How does a small helical binder hold on to a surface crowded with carboxylates? The target, a 2Fe-2S ferredoxin from Nitrospirota, offers an acidic helix and neighbouring loops, with only a few nonpolar side chains among the charges.

Target sequence: MSMPHVTFLHSQGRSGSVPRNTTLLDAAKELGFPLNHDCGGNASCTTCRVEVQSGGEHLSEIDFEEQDLLDREALSEPWHRLGCQAKVLGDVIVKVPETKWAAPTTEKSEAQGVDIR

Starting binder: DDPELRELLRTARAFMRNLELADEAEKIVERMLRKFKGDQKIYFFIRQFRSLIKLAKKVLENPKNGKYRRKFRRRLRIFRELFERFLREQQQ

Backbone model:
């Protein structure tokens, strides 16, 4: 098989095969894992950040603009990648920070429903 | 103790003191990426070094552009710390 196998390590994690050159963000979408991406995949925030556990050589090379954003956010360790920028070229295992699952609640909908008034 | 690893480390140390060595450092780094492809820690270090070299080349090509110089200074400071950590890990 020429399709890379991607593993997202998380308590709600997923794994599966995706086409070459799929970003980690798009791979997460295809596998049903809701990776946070506040900036919509434009490399302007770090909410899609993952931590490479193995297979980092199978991700596209980090661009200096991606690296500079990570550096500005104090995320300079060599295993940090932005999921919207890193394209999968082979098998890879990444760890996803657990914080994003604290966001989806119904509180926003209830509060925003008052807008009608 | 790998003589090519020692060469890589000497190259990084020299480059951190003189970014004008970017072209020479790049040639060494490209060879070392092929040699150390199977060692994830060394490979990641080399990729970090190559990234710094590419940014140095942007600084040299755009000497009046302070944006590249500020990015390079930030990355260089961080790379020095990564380099020192890498050295300690290789001395075991």
């Amino acid at each position: 098989m020429s399709m890379p196998h991607v593993t997202f390590l998380h308590s709600q994690g997923r794994s599966g095969s995706v086409p070459r050159n799929t970003t980690l963000l798009d791979a997460a979408k295809e596998l049903g894992f809701p990776l946070n991406h506040d900036c919509g995949g434009n490399a302007s925030c770090t909410t899609c950040r993952v931590e490479v556990q193995s297979g980092g050589e199978h991700l596209s090379e980090i661009d200096f603009e991606e690296q500079d954003l990570l550096d500005r956010e104090a995320l300079s360790e060599p295993w940090h990648r932005l999921g919207c920028q890193a394209k999968v070229l082979g098998d890879v295992i990444v760890k996803v920070p657990e914080t994003k699952w604290a966001a989806p609640t119904t509180e926003k909908s209830e509060a925003q429903g008052v807008d009608i008034r | 103790d790998d003589p090519e690893l020692r060469e890589l480390l000497r190259t990084a140390r020299a480059f951190m003191r003189n970014l004008e060595l970017a072209d020479e450092a790049e040639k060494i780094v490209e060879r070392m990426l092929r040699k150390f492809k199977g060692d994830q820690k060394i490979y990641f270090f080399i990729r970090q070094f190559r990234s710094l070299i590419k940014l140095a080349k942007k600084v040299l090509e755009n000497p009046k552009n302070g944006k590249y110089r500020r990015k390079f200074r930030r990355r260089l400071r961080i790379f020095r710390e990564l380099f020192e950590r890498f050295l300690r890990e290789q001395q075991q």

Every structure here is computed, and every gain, loss or tie is an estimate rather than a measurement. The binder starts with its third helix against the target's Glu57, Glu61, Phe64 and Pro78, and its fourth along the stretch from Phe64 to Glu77. Mutated residues are always the binder's.

The first trial changes Arg50 to Asn and Arg85 to His, and predicted affinity is compromised. The arginines form salt bridges with the target's Glu61 and Glu77, respectively. Shorter, largely neutral side chains probably cannot replace them, though the variant cannot be placed reliably.

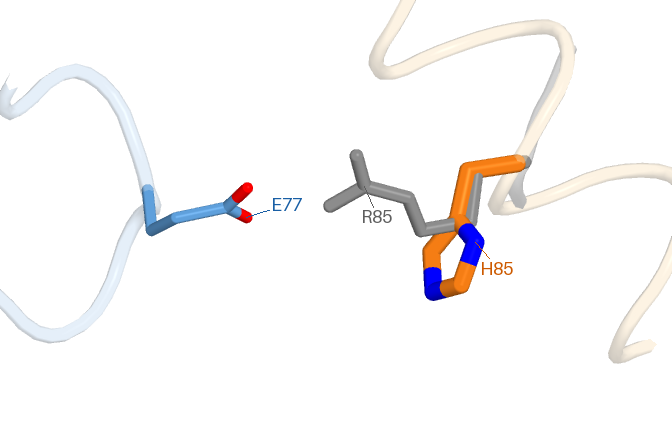
Arg85 to His near the target's Glu77, overlaid on the earlier pose, with the old side chain gray, the new one orange and target residues blue. Dashes in these pictures mark polar contacts in a single prediction; the text follows the consensus of the predictions, so the two can differ.

With Ser51 to Ala and Arg74 to Gln, the modelled outcome is a loss. Ser51 only grazes the target's Phe64, whereas Arg74 pairs with its Asp68 and lies against Asp71 and Arg72. The missing charge is the likelier cause, but the docking is uncertain.

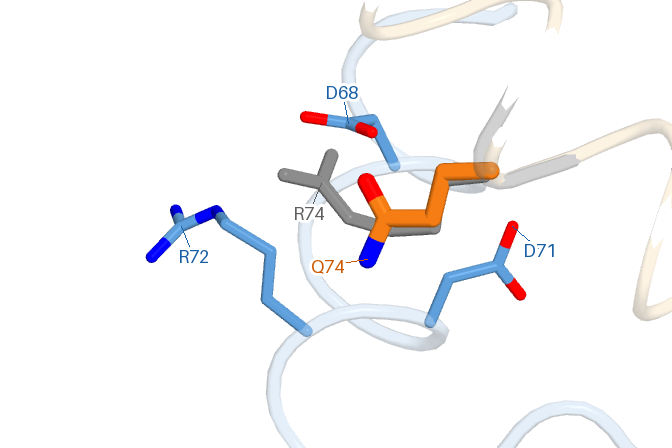
Arg74 to Gln on the earlier pose, with the target's Asp68, Asp71 and Arg72.

Combining Lys71 to Gln, Arg74 to Gln and Arg75 to Phe is predicted to impair binding. This removes the partners of the target's Glu65, Asp68 and Asp71 at once, plausibly explaining why no convincing pose emerges.

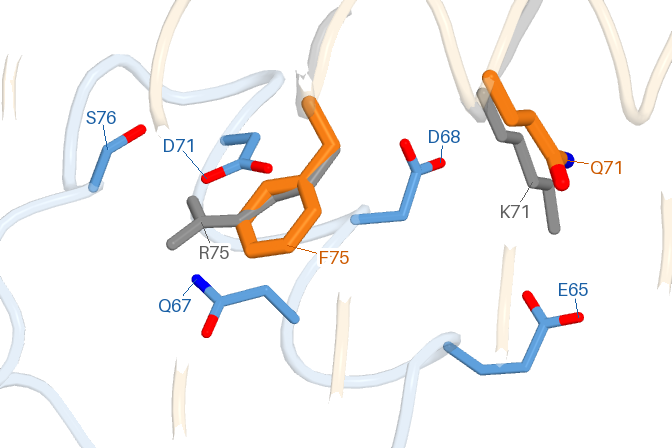
Lys71 to Gln and Arg75 to Phe on the earlier pose, near the target's Glu65, Gln67, Asp68 and Asp71.

Versus the starting design, the variant with Phe44 to Trp and Leu82 to Gln is the stronger predicted binder. The indole keeps the phenyl ring's contact with the target's Pro78 and also reaches Gly56. Leu82 only brushes the target's loop from Ser76 to Pro78, while glutamine hydrogen-bonds to the Ser76 backbone. Either could help, and both are kept.

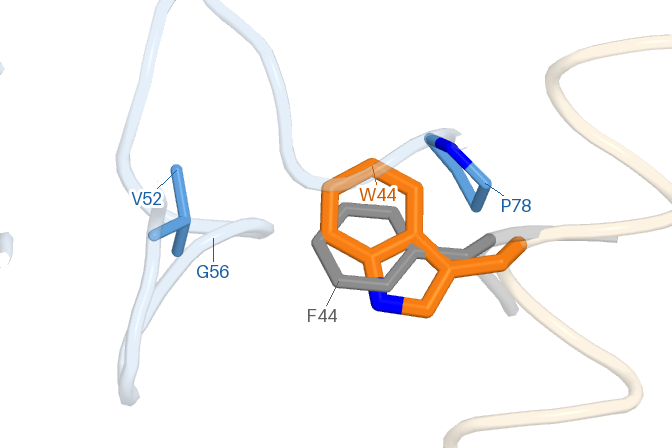
Phe44 to Trp beside the target's Val52, Gly56 and Pro78.

Lys54 to Met with Arg85 to His brings a large loss in predicted affinity. Salt bridges to the target's Glu61 and Glu77 are given up together, and without a trustworthy pose their shares cannot be judged.

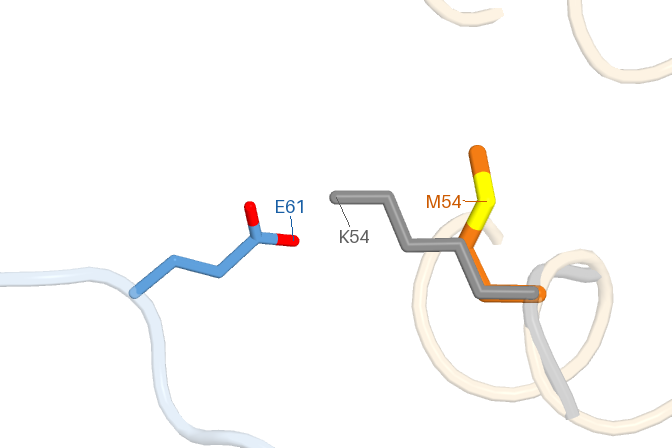
Lys54 to Met on the earlier pose, beside the target's Glu61.

For Trp44 to Asp alone, computed affinity is severely compromised. A broad ring against the target's Gly56 and Pro78 becomes a small carboxylate facing an acidic protein. The placement is unresolved, but lost packing and repulsion are both reasonable suspects.

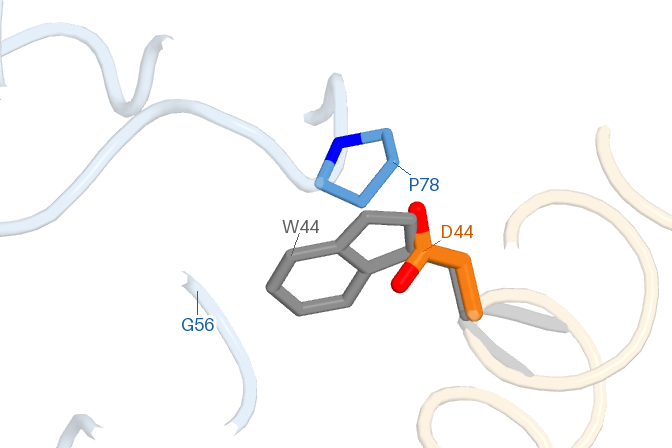
Trp44 to Asp on the earlier pose, with the target's Gly56 and Pro78.

The predicted outcome for Val29 to Ala is a large gain, and it is carried forward. Neither side chain, in the second helix, makes steady contact with the target, so the contacts offer no explanation.

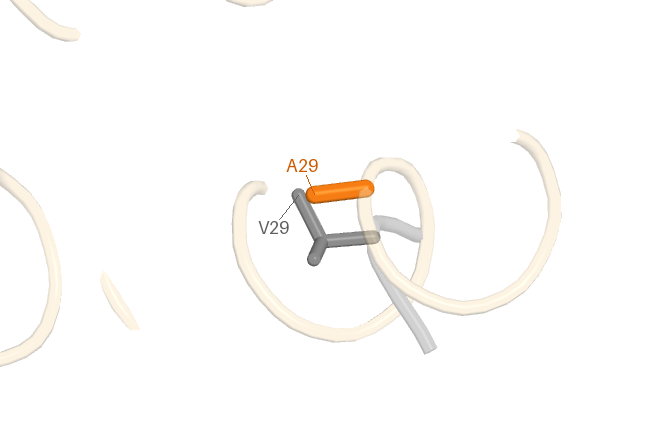
Val29 to Ala, with no target residue close enough to draw.

Together, Leu55 to Arg, Lys71 to Arg and Arg75 to Val are expected to impair binding badly. The binder adopts a different pose. Position 55 leaves the target's Phe64 for Glu57 and Glu61, position 71 trades salt bridges with Glu65 and Asp68 for packing on Phe64 and Gln67, and position 75 abandons Gln67 and Asp71 for Pro78. The one new salt bridge, to Glu61, apparently cannot compensate.

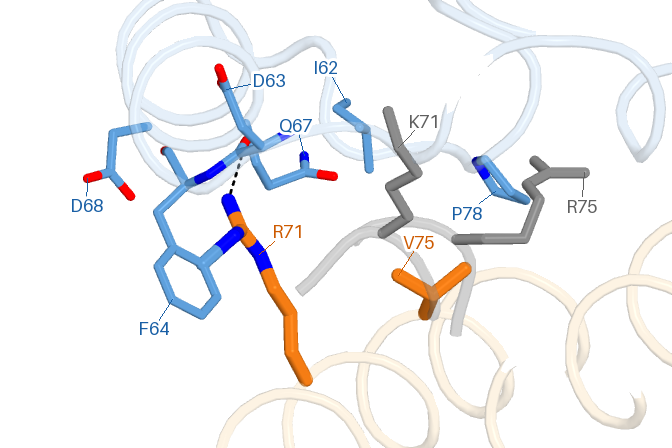
Lys71 to Arg and Arg75 to Val, with the old binder laid onto the new pose, near the target's Phe64, Gln67, Asp68 and Pro78.

Against the best design so far, the variant with Asp2 to Leu, Gln48 to Ser and Lys71 to Met is modelled as the stronger binder. Position 2 stays clear of the target, and position 48 still rests on its Pro78. Methionine forfeits the lysine's two salt bridges but packs against the target's Phe64, Glu65 and Asp68, suggesting that a flexible nonpolar chain suits this spot. Elsewhere, the binder's Ile78 gains packing on Ser76 and its Tyr43 loses packing on Glu57. All three mutations stay, their contributions unseparated.

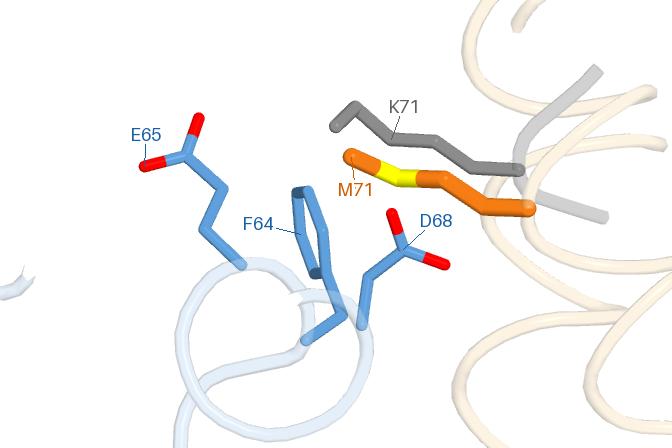
Lys71 to Met among the target's Phe64, Glu65 and Asp68.

Tyr43 to Trp gives a predicted affinity gain and is retained. Tyrosine hydrogen-bonds to the backbone of the target's Glu57, while tryptophan packs on both Gly56 and Glu57. Glycine leaves the backbone exposed, and covering it with a wide ring seems worth more than the hydrogen bond.

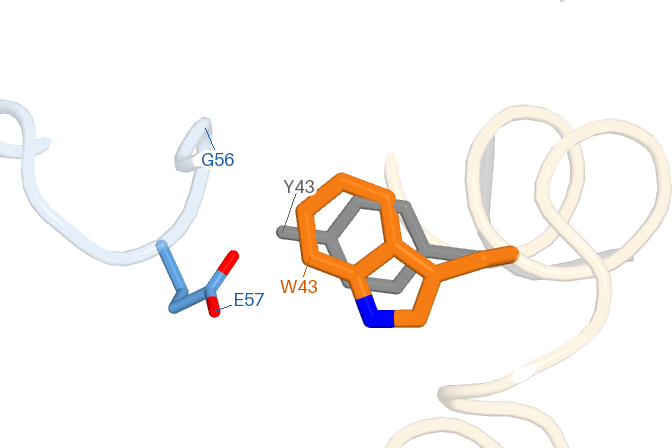
Tyr43 to Trp against the target's Gly56 and Glu57.

With Arg50 to Tyr and Arg75 to Asn, predicted affinity is heavily compromised. No dependable pose is found, perhaps because the target's Glu61 and Asp71 each lose a positive partner.

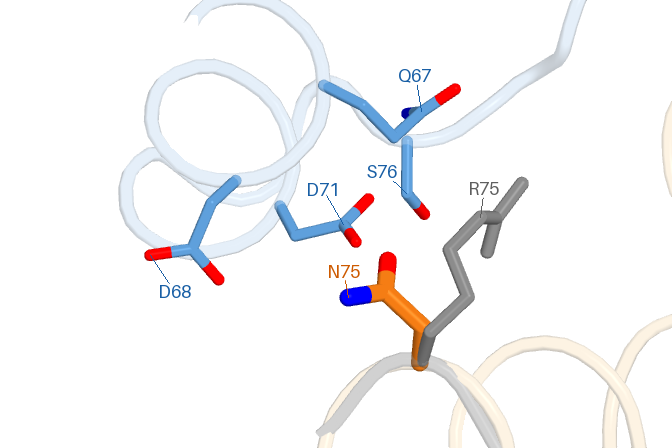
Arg75 to Asn on the earlier pose, near the target's Gln67, Asp68, Asp71 and Ser76.

The computed outcome for Arg85 to Leu is a loss. The salt bridge to the target's Glu77 disappears, and leucine finds no lasting contact. This single mutation suggests that the charge pair matters, consistent with both His85 variants.

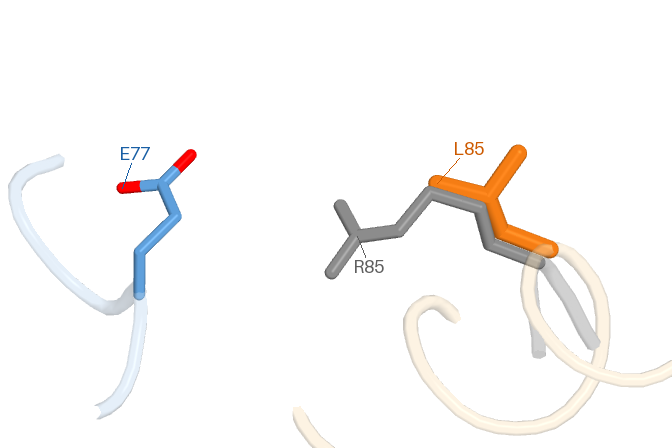
Arg85 to Leu beside the target's Glu77.

Lys37 to Arg, Lys58 to Phe and Arg75 to Asn are predicted to impair binding greatly. Beforehand, Lys37 skims the target's Glu57, Lys58 rests on Phe64, and Arg75 pairs with Asp71. The new arrangement is uncertain, but every variant lacking Arg75 has fared worse, though always alongside other mutations.

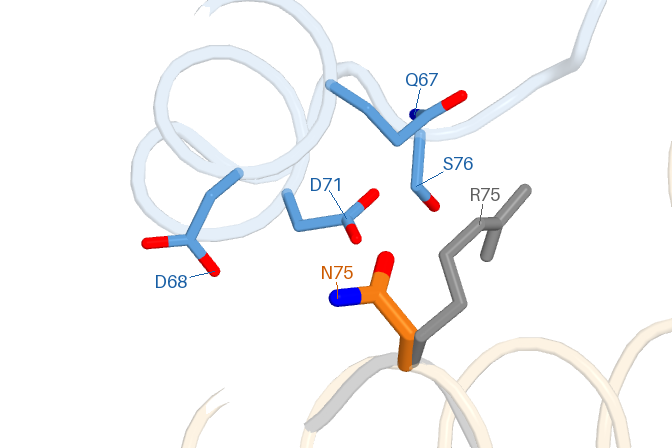
Arg75 to Asn overlaid on the earlier pose, with the target's Gln67, Asp68, Asp71 and Ser76.

Versus the best design so far, the Asp39 to Asn variant is predicted to bind about equally well, and is not adopted. This loop position has no steady target contact either way, and the binder's Met71 slips off Glu65 at no evident cost.

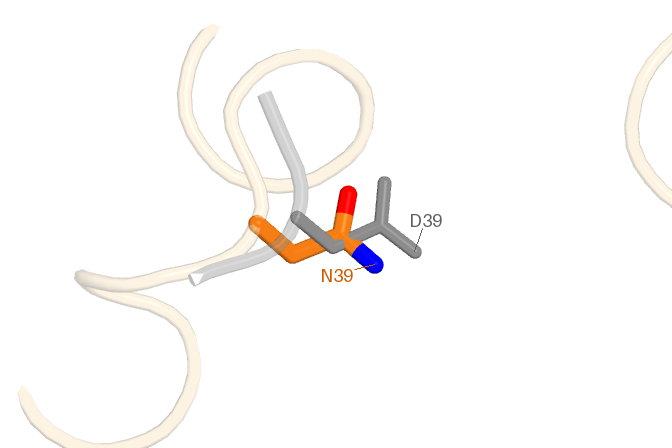
Asp39 to Asn, with no target residue near enough to show.

Ser51 to Arg with Lys58 to Ala yields a gain in predicted affinity, and both are carried forward. Serine here just reaches the target's Gln67, whereas arginine packs on Ile62 and Pro78 and hydrogen-bonds to the Pro78 backbone. Position 58 touches Phe64 before and after. The arginine's reach is an appealing explanation, but it is not tested alone.

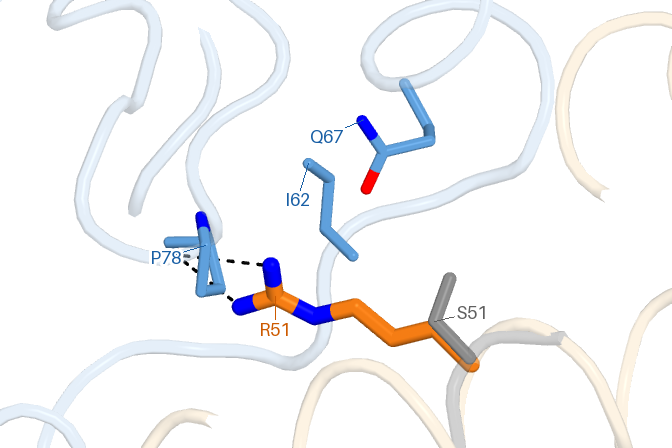
Ser51 to Arg among the target's Ile62, Gln67 and Pro78.

For Leu55 to Ile, modelled affinity is essentially unaltered, so leucine stays. Both isomers pack on the target's Phe64, which seems indifferent to their branching.

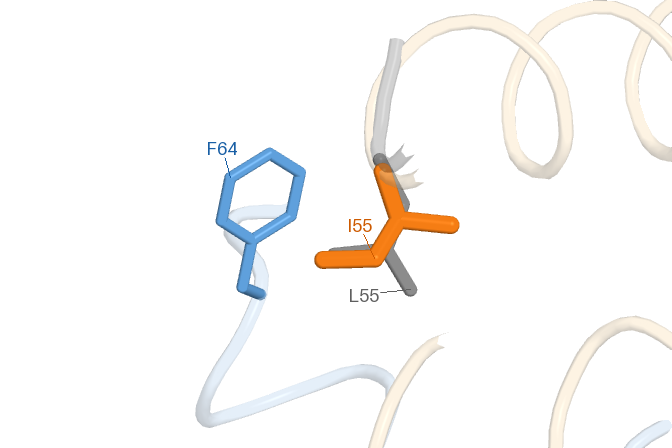
Leu55 to Ile against the target's Phe64.

The predicted outcome for Arg47 to Gln, Lys54 to Ala and Ile78 to Leu is a wash, and none is kept. Position 47 loses faint contacts with the target's Gly56, Glu57 and Glu61, position 54 swaps its Glu61 salt bridge for packing on Phe64, and position 78 remains on Asp71 and Ser76. The binder's Gln82 gains a hydrogen bond to Ser76, while its Arg51 loses packing on Pro78. The Lys54 salt bridge thus looks dispensable in this setting.

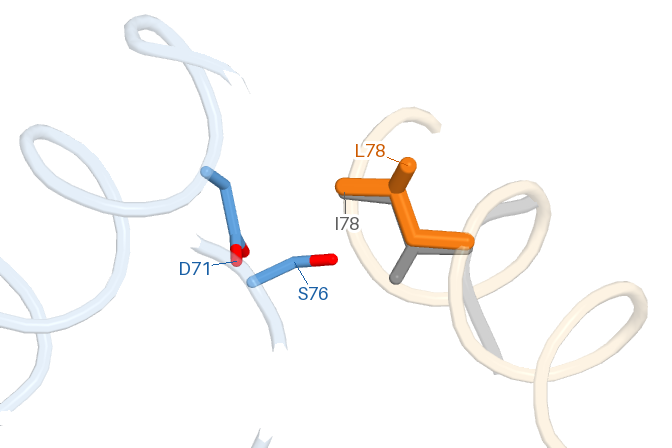
Ile78 to Leu beside the target's Asp71 and Ser76.

The best design overall is the one completed by Ser51 to Arg and Lys58 to Ala. It also carries Leu2, Ala29, Trp43, Trp44, Ser48, Met71 and Gln82, and is predicted to bind far better than the start, with a confidently modelled interface.

Final binder: DLPELRELLRTARAFMRNLELADEAEKIAERMLRKFKGDQKIWWFIRSFRRLIKLAKAVLENPKNGKYRRMFRRRLRIFREQFERFLREQQQ

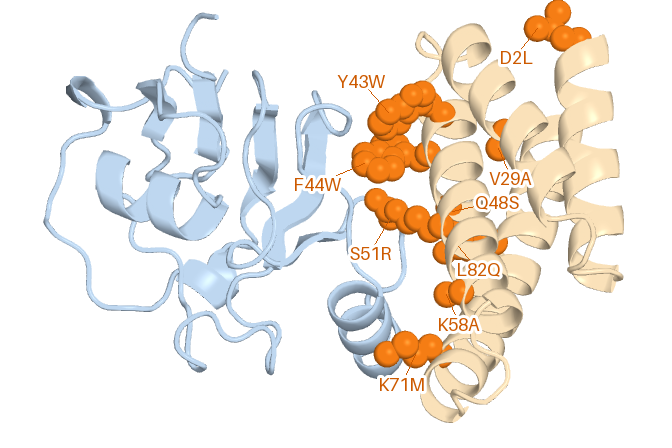
The final complex, target pale blue and binder pale orange, with side chains that differ from the start as orange spheres.

For this target, the predictions favor arginines at binder positions 50, 74, 75 and 85, facing the target's Glu61, Asp68, Asp71 and Glu77, though only Arg85 is tested alone. They favor tryptophan at 43, over the target's Gly56 and Glu57, and a large aromatic at 44, where the final tryptophan meets Val52, Pro78 and Trp79. The target's Phe64 is well served by nonpolar neighbours: leucine or isoleucine at binder position 55, Ala58, Tyr68 and Met71. The binder's Arg51 and Gln82 supply hydrogen bonds to the target's loop backbone, and alanine is preferred to valine at 29 for reasons the interface does not reveal. The predictions argue against an acid at 44, against stripping several salt bridges at once, and against assuming that every positive charge is needed simply because the target is acidic.